# Eighteen positions' worth of chemistry is hard to guess: a minibinder meets a CopG-domain protein

The starting design is an 83-residue helical minibinder that rests its first and third helices against strands of its target, a ribbon-helix-helix CopG domain-containing protein from unclassified Caudoviricetes.

Target sequence: MTGIRVYTLLTPGQKAELTALAAKLDRSVSYLIGRAIKDHIGGRARYSSAEATKKVFTRTDKETADRVKAVAAANSVHEWEVVNAAVETYLEAQN

Starting binder: DNNSNGRDAIEYYREQSAGYPAARRVYRMLERKRRRLLREARSGRITREQAEDRIASAVVALIFEIRRTGGSALLRLARRLLN

Predicted starting complex, target first:
């Protein structure tokens, strides 16, 4: 697993939920962001950035990073917004 | 991990800024600033998480500058953020 770096901005609430879930699953936040992208990228996710102030950088594989770039271009949004939307969908799916 | 967030941010900056004017100088400024912040964290003046978050925030601002303007004011912004 090579490190292609991506980042997102998360709301404090998203960050807290993701951190708690990571602890519950005995995984890293970075791992869960990777899962969120792989399982929930694309589609018609809302691209809301209100209160997304927590910067999180992580590593992923090239295929995943390329998908983020492609979806961002297709929707005319920033890559971090694509990742944020995937994380939000992932967290909703966990409840 | 949160303890490596600033390092990952600096390396992301390096990857995204290749070929832009002043990019290497700003990379060195980021590394020096992170080292200073980590010293402050070891002394107890700030937390390690605070040190890493400050670097990550600086990197995000620099990436926005590159994407919005092509990086023409990158060094000026870096001086404002990293001093």
């Amino acid at each position: 697993m090579t490190g292609i770096r991506v980042y997102t901005l998360l709301t404090p609430g998203q960050k807290a939920e993701l951190t708690a879930l990571a602890a519950k699953l005995d995984r890293s936040v970075s791992y869960l962001i990777g899962r969120a992208i792989k399982d929930h990228i694309g589609g018609r996710a809302r691209y809301s950035s209100a209160e997304a102030t927590k910067k999180v950088f992580t590593r992923t594989d090239k295929e995943t990073a390329d998908r983020v770039k492609a979806v961002a271009a297709a929707n005319s949004v920033h890559e971090w917004e694509v990742v944020n939307a995937a994380v939000e969908t992932y967290l909703e799916a966990q409840n | 991990d949160n303890n490596s967030n600033g390092r990952d941010a600096i390396e992301y900056y390096r990857e995204q800024s290749a070929g832009y004017p002043a990019a290497r100088r700003v990379y060195r400024m980021l590394e020096r600033k992170r080292r200073r912040l980590l010293r402050e964290a070891r002394s107890g003046r700030i937390t390690r998480e605070q040190a890493e978050d400050r670097i990550a925030s600086a990197v995000v601002a620099l990436i926005f500058e590159i994407r919005r303007t092509g990086g023409s004011a990158l060094l000026r912004l870096a001086r404002r953020l990293l001093n």

On binder helix 1, Asn5 hydrogen-bonds to the backbone of target Lys55 and Phe57, while Asp8, Glu11 and Glu15 gather around target Arg5. Binder Ala9, Tyr12, Ala56, Val59 and Val60 lie against target Phe57, and Ser57 meets target Lys55.

Every structure and binding change here is computed, not measured. Each step alters the incumbent, the best design so far, and substitutions are kept only when they improve on it. Residues are the binder's unless labelled as the target's.

## Step 1

Q: Is Ala56Gln/Val60Phe likely to strengthen binding?

A: No, it probably weakens it greatly. Both helix 3 residues sit against target Phe57, with Val60 also reaching target Tyr7 and Lys55. The variant has no reliable placement, perhaps because larger side chains crowd this patch.

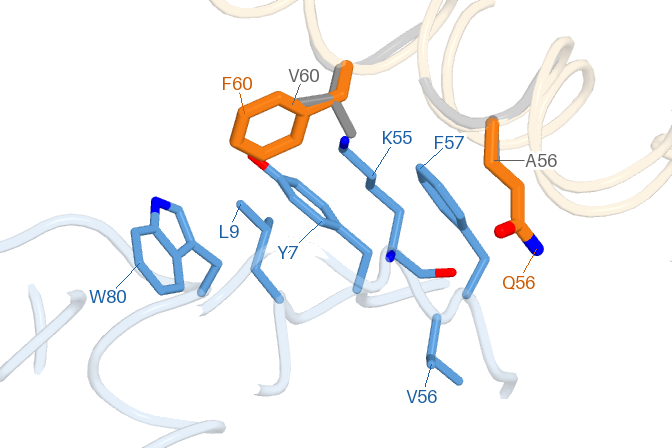
Ala56Gln/Val60Phe overlaid on the incumbent's pose near target Tyr7, Lys55 and Phe57, with old side chains gray, new ones orange and target residues blue. In every panel, a dashed line is a polar contact in that particular model; a bond that most other predictions lack is treated as absent in the text.

## Step 2

Q: Is Glu11Asn predicted to be deleterious to binding?

A: Yes, severely. Glu11 lies along target Arg5, and with asparagine the docking becomes uncertain. Glutamate's combination of reach and negative charge may be what suits the arginine.

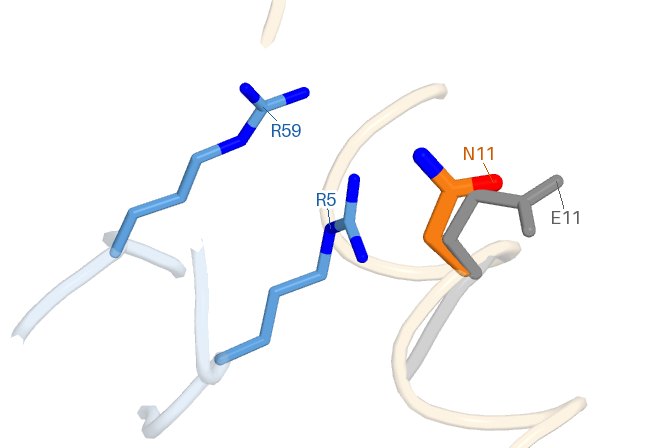
Glu11Asn overlaid on the incumbent's pose, with target Arg5 and Arg59.

## Step 3

Q: Does Asp8Glu/Glu11Asp/Tyr12Leu/Ser57Asn gain or lose predicted affinity?

A: It loses a great deal, and no clear pose emerges. The acids beside target Arg5 change length, Tyr12 loses the ring resting on target Arg5, Tyr7 and Phe57, and the hydrogen-bonding partner of target Lys55 changes. Any could be responsible.

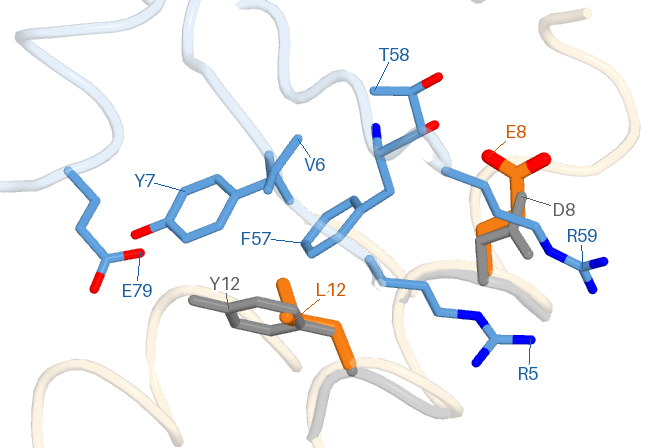
Asp8Glu and Tyr12Leu overlaid on the incumbent's pose, near target Arg5, Tyr7 and Phe57.

## Step 4

Q: Would Ala56Met be expected to bind less well than the incumbent?

A: Yes, much less well. Alanine's methyl group meets target Phe57, whereas methionine leaves the complex without a dependable pose. Although hydrophobic, it is probably too large for the space.

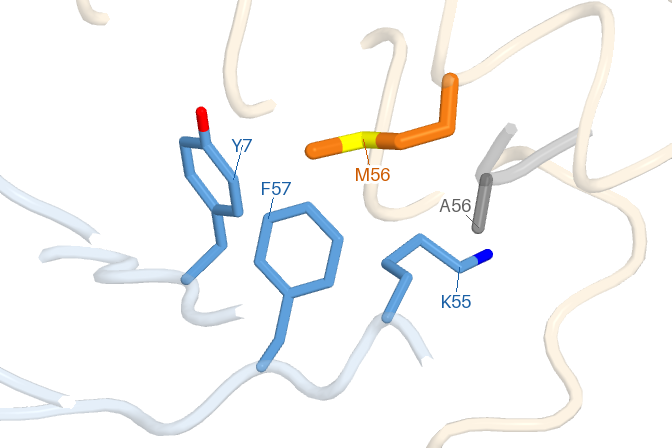
Ala56Met beside target Tyr7, Lys55 and Phe57.

## Step 5

Q: Which way does Asn5Asp/Asp8Lys move predicted binding?

A: Sharply downward, with no settled pose. Aspartate lacks the amide hydrogens that Asn5 can offer the target backbone, and lysine puts a positive charge where Asp8 forms a salt bridge with target Arg5. Either might hurt.

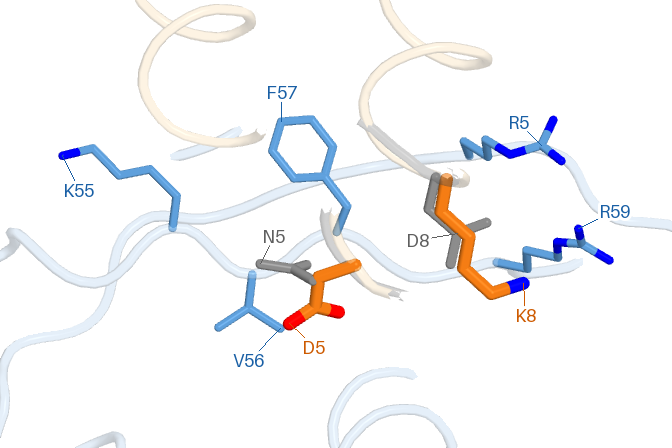
Asn5Asp/Asp8Lys overlaid on the incumbent's pose, near target Arg5, Lys55 and Phe57.

## Step 6

Q: Is Asp1Glu likely to strengthen binding?

A: No, it is probably neutral, so Asp1 stays. This terminal residue grazes target Ser28 before the substitution and target Lys15 and Thr19 after it. Such glancing contacts seem to matter little.

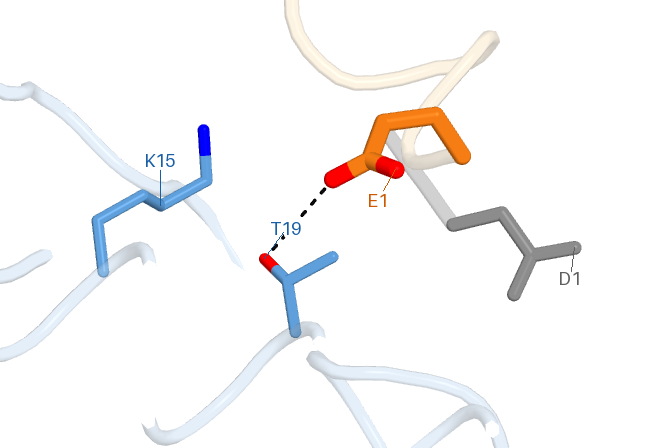
Asp1Glu near target Lys15 and Thr19, with the old binder overlaid on the new pose.

## Step 7

Q: Is Asn5Leu/Arg67Phe deleterious to modelled binding?

A: Yes, highly, and the placement becomes unreliable. Leucine's side chain cannot make Asn5's hydrogen bonds to the target backbone. That is a plausible cause, though Arg67, which brushes target Tyr7, also changes.

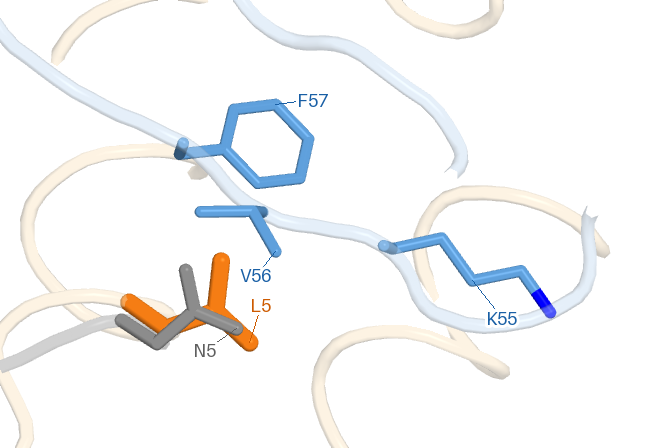
Asn5Leu overlaid on the incumbent's pose, with target Lys55, Val56 and Phe57.

## Step 8

Q: Does Asn5Ser/Ser57Phe gain or lose computed affinity?

A: It loses heavily, with no convincing pose. Serine may be too short to bond to the target backbone as Asn5 does, and phenylalanine removes the hydroxyl that bonds to target Lys55.

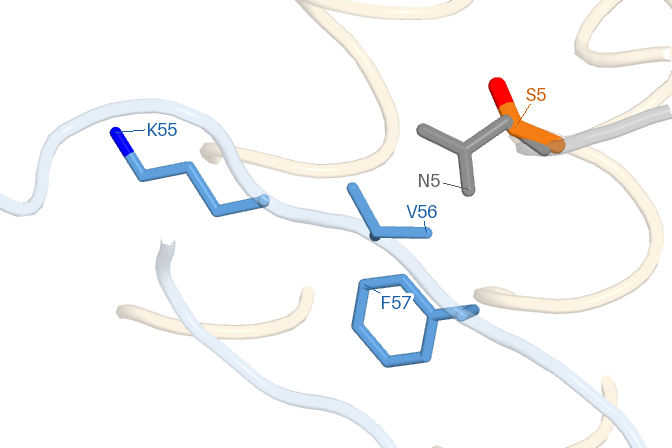
Asn5Ser overlaid on the incumbent's pose, with target Lys55, Val56 and Phe57.

## Step 9

Q: Would Tyr12Trp/Ala56Val/Ser57Gln/Arg67Glu be expected to bind less well than the incumbent?

A: Yes, far less well, and its docking is doubtful. Side chains grow at 12 and 56, both against target Phe57, and at 57, beside target Lys55. Crowding is plausible, but the charge reversal near target Tyr7 could contribute.

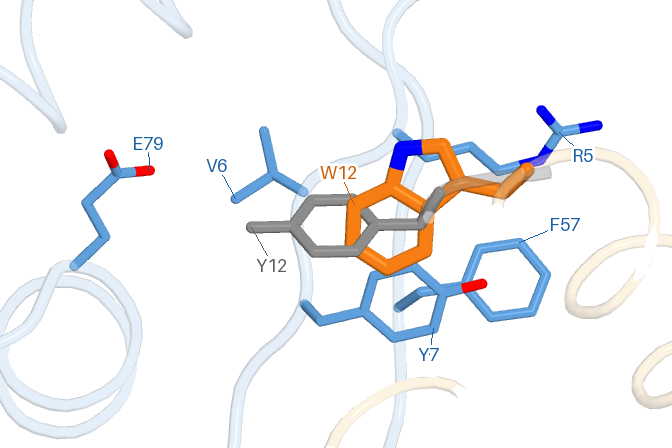
Tyr12Trp among target Arg5, Val6, Tyr7 and Phe57.

## Step 10

Q: Which way does Glu11Met/Glu49Asn/Val60Ala/Phe64Gln move predicted binding?

A: Steeply downward, leaving the pose unresolved. Methionine removes a charge beside target Arg5, and alanine may leave a gap against target Tyr7, Lys55 and Phe57. Glu49 only skims target Lys15, and Phe64 has no lasting contact.

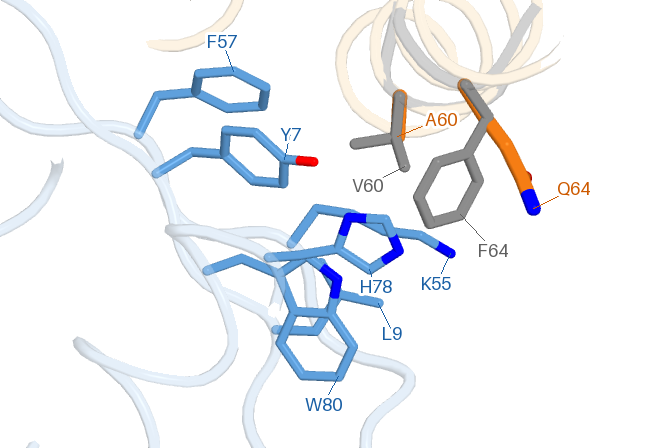
Val60Ala and Phe64Gln overlaid on the incumbent's pose, near target Tyr7, Lys55 and Phe57.

## Step 11

Q: Is Asn5Gln/Glu11Asn/Tyr12Arg/Glu15Gln likely to strengthen binding?

A: No, it probably weakens it drastically, and no trustworthy pose remains. Around target Arg5, acids become neutral and a positive charge replaces a ring, while the backbone-binding amide lengthens. Glu11Asn alone is already costly in step 2.

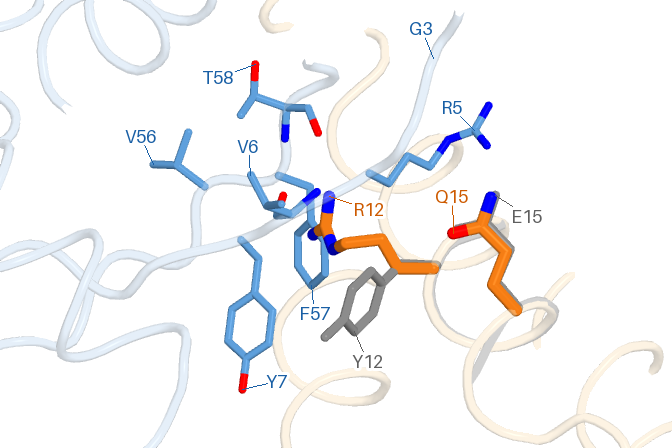
Tyr12Arg and Glu15Gln overlaid on the incumbent's pose, near target Arg5, Tyr7 and Phe57.

## Step 12

Q: Is Ser57Asp predicted to be deleterious to binding?

A: No, it is advantageous, and joins the incumbent. Serine's hydrogen bond to target Lys55 becomes a salt bridge, and the close packing persists. Charge probably explains the gain, since the similarly sized but neutral asparagine does not rescue step 3, although other substitutions cloud that comparison.

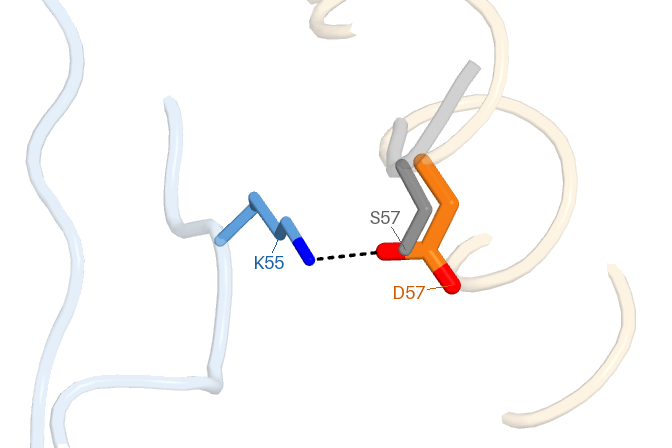
Ser57Asp beside target Lys55.

## Step 13

Q: Does Ser4Ala/Ala9Val/Glu15Tyr/Phe64Leu gain or lose predicted affinity?

A: It loses substantially, and cannot be placed with confidence. Valine adds bulk where Ala9 meets target Phe57, and tyrosine removes Glu15's salt bridge to target Arg5. Ser4 and Phe64 have little or no target contact. No single cause is isolated.

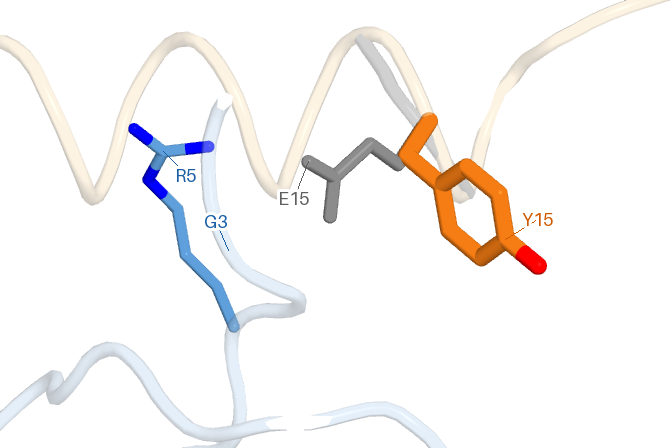
Glu15Tyr overlaid on the incumbent's pose, with target Gly3 and Arg5.

## Step 14

Q: Would Asn2Asp/Phe64Asp be expected to bind less well than the incumbent?

A: No, it would bind better, and becomes the incumbent. Asn2 and Phe64 lightly touch target Lys15 and Tyr7 respectively, and neither aspartate holds a contact. Elsewhere, Glu15 gains packing and a backbone hydrogen bond with target Arg5, and Glu49 pairs with target Lys54, while Ala56 and Val60 leave target Phe57. The benefit may therefore be indirect.

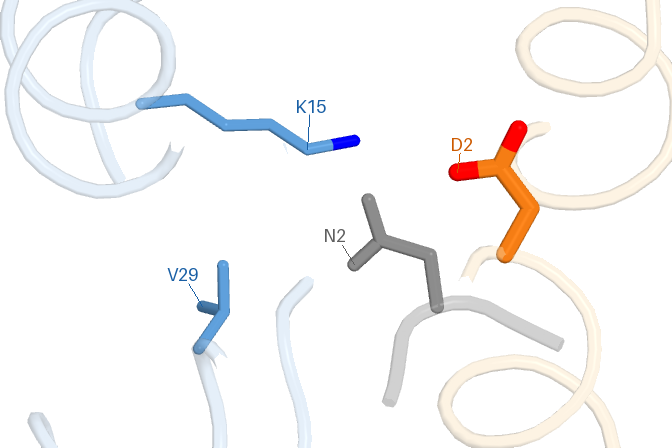
Asn2Asp with target Lys15 and Val29.

## Step 15

Q: Which way does Asp2Asn/Ser4Asp/Tyr13Phe/Glu15Tyr move predicted binding?

A: Upward, and this variant takes over. The restored Asn2 brushes target Val56 and Phe57, while residues 4 and 13 still make no stable contact. Tyr15 gives up Glu15's hold on target Arg5, and Glu49 and Asp53 lose salt bridges to target Lys54. However, Ala56 and Val60 return to target Phe57. That repacking may help, but the contacts don't single out a substitution.

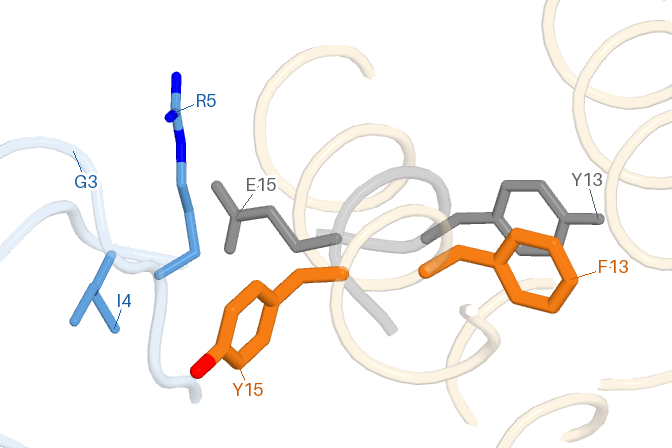
Tyr13Phe and Glu15Tyr with target Gly3, Ile4 and Arg5.

## Step 16

Q: Is Asn3Ser/Val60Phe likely to strengthen binding?

A: No, it probably weakens it greatly, and the pose turns uncertain. Loop residue Asn3 makes no lasting contact, so the likelier cause is a bulky ring where Val60 fits against target Tyr7, Lys55 and Phe57.

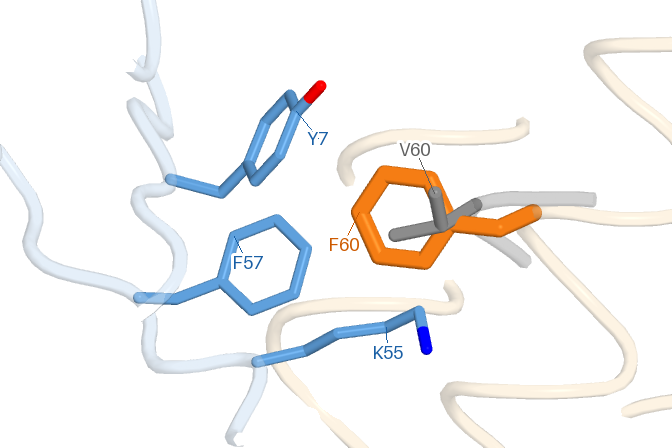
Val60Phe with target Tyr7, Lys55 and Phe57.

## Step 17

Q: Is Arg39Ala/Val60Phe/Ala61Pro/Ile63Leu deleterious to modelled binding?

A: Yes, strongly. Phe60 keeps valine's partners, but Ala56 loses target Phe57 and Tyr12 loses target Val6, suggesting the ring props the surfaces apart. The other substituted positions have no steady target contact, though proline could distort helix 3.

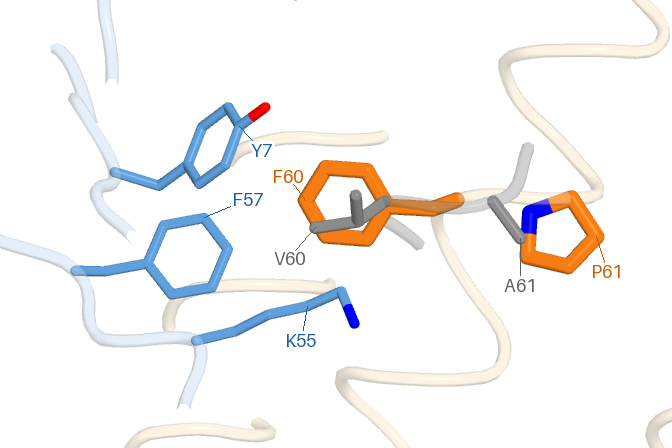
Val60Phe and Ala61Pro with target Tyr7, Lys55 and Phe57.

## Step 18

Q: Does Ala9Val/Tyr12Phe/Glu49Thr/Val60Ile gain or lose computed affinity?

A: It loses markedly, with no credible pose. Residues 9 and 60 grow against target Phe57, Tyr12 sheds its hydroxyl, and threonine cannot keep Glu49's salt bridge to target Lys15. Their separate effects are unknown.

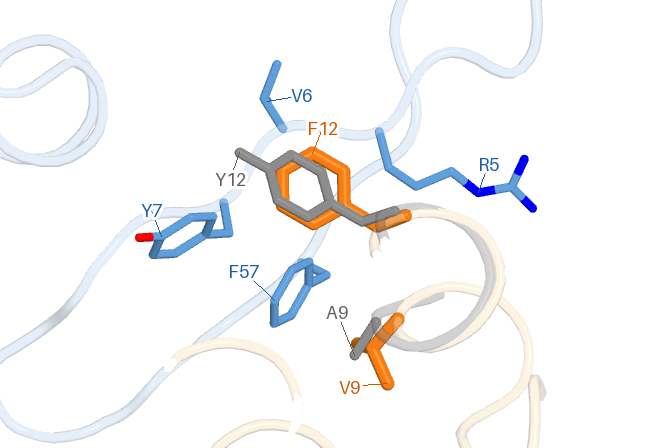
Ala9Val and Tyr12Phe overlaid on the incumbent's pose, near target Arg5, Tyr7 and Phe57.

## What this target wants

The best design comes from step 15 and carries Ser4Asp/Tyr13Phe/Glu15Tyr/Ser57Asp/Phe64Asp. It has a confidently modelled interface and is predicted to bind far better than the start.

Final binder: DNNDNGRDAIEYFRYQSAGYPAARRVYRMLERKRRRLLREARSGRITREQAEDRIADAVVALIDEIRRTGGSALLRLARRLLN

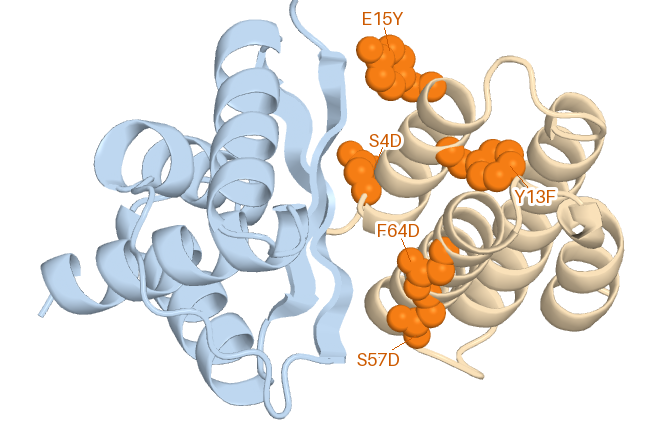
The final complex, with the target pale blue, the binder pale orange and side chains that differ from the start as orange spheres.

The predictions favor a snug fit around target Phe57 and Tyr7: alanine at 9 and 56, valine at 60 and tyrosine at 12. They also favor Asn5 against the target backbone, and acids facing the target's basic residues: Asp8 and Glu11 at Arg5, Asp57 at Lys55, and Glu49 at Lys15. Glu15's salt bridge appears dispensable.

Single substitutions give the firmest guidance, supporting Glu11, Ala56 and Asp57; the rest relies on combined changes. On these predictions, avoid extra bulk at 9, 56 and 60, replacing Asn5 or Tyr12, and removing the negative charge at 8 or 11.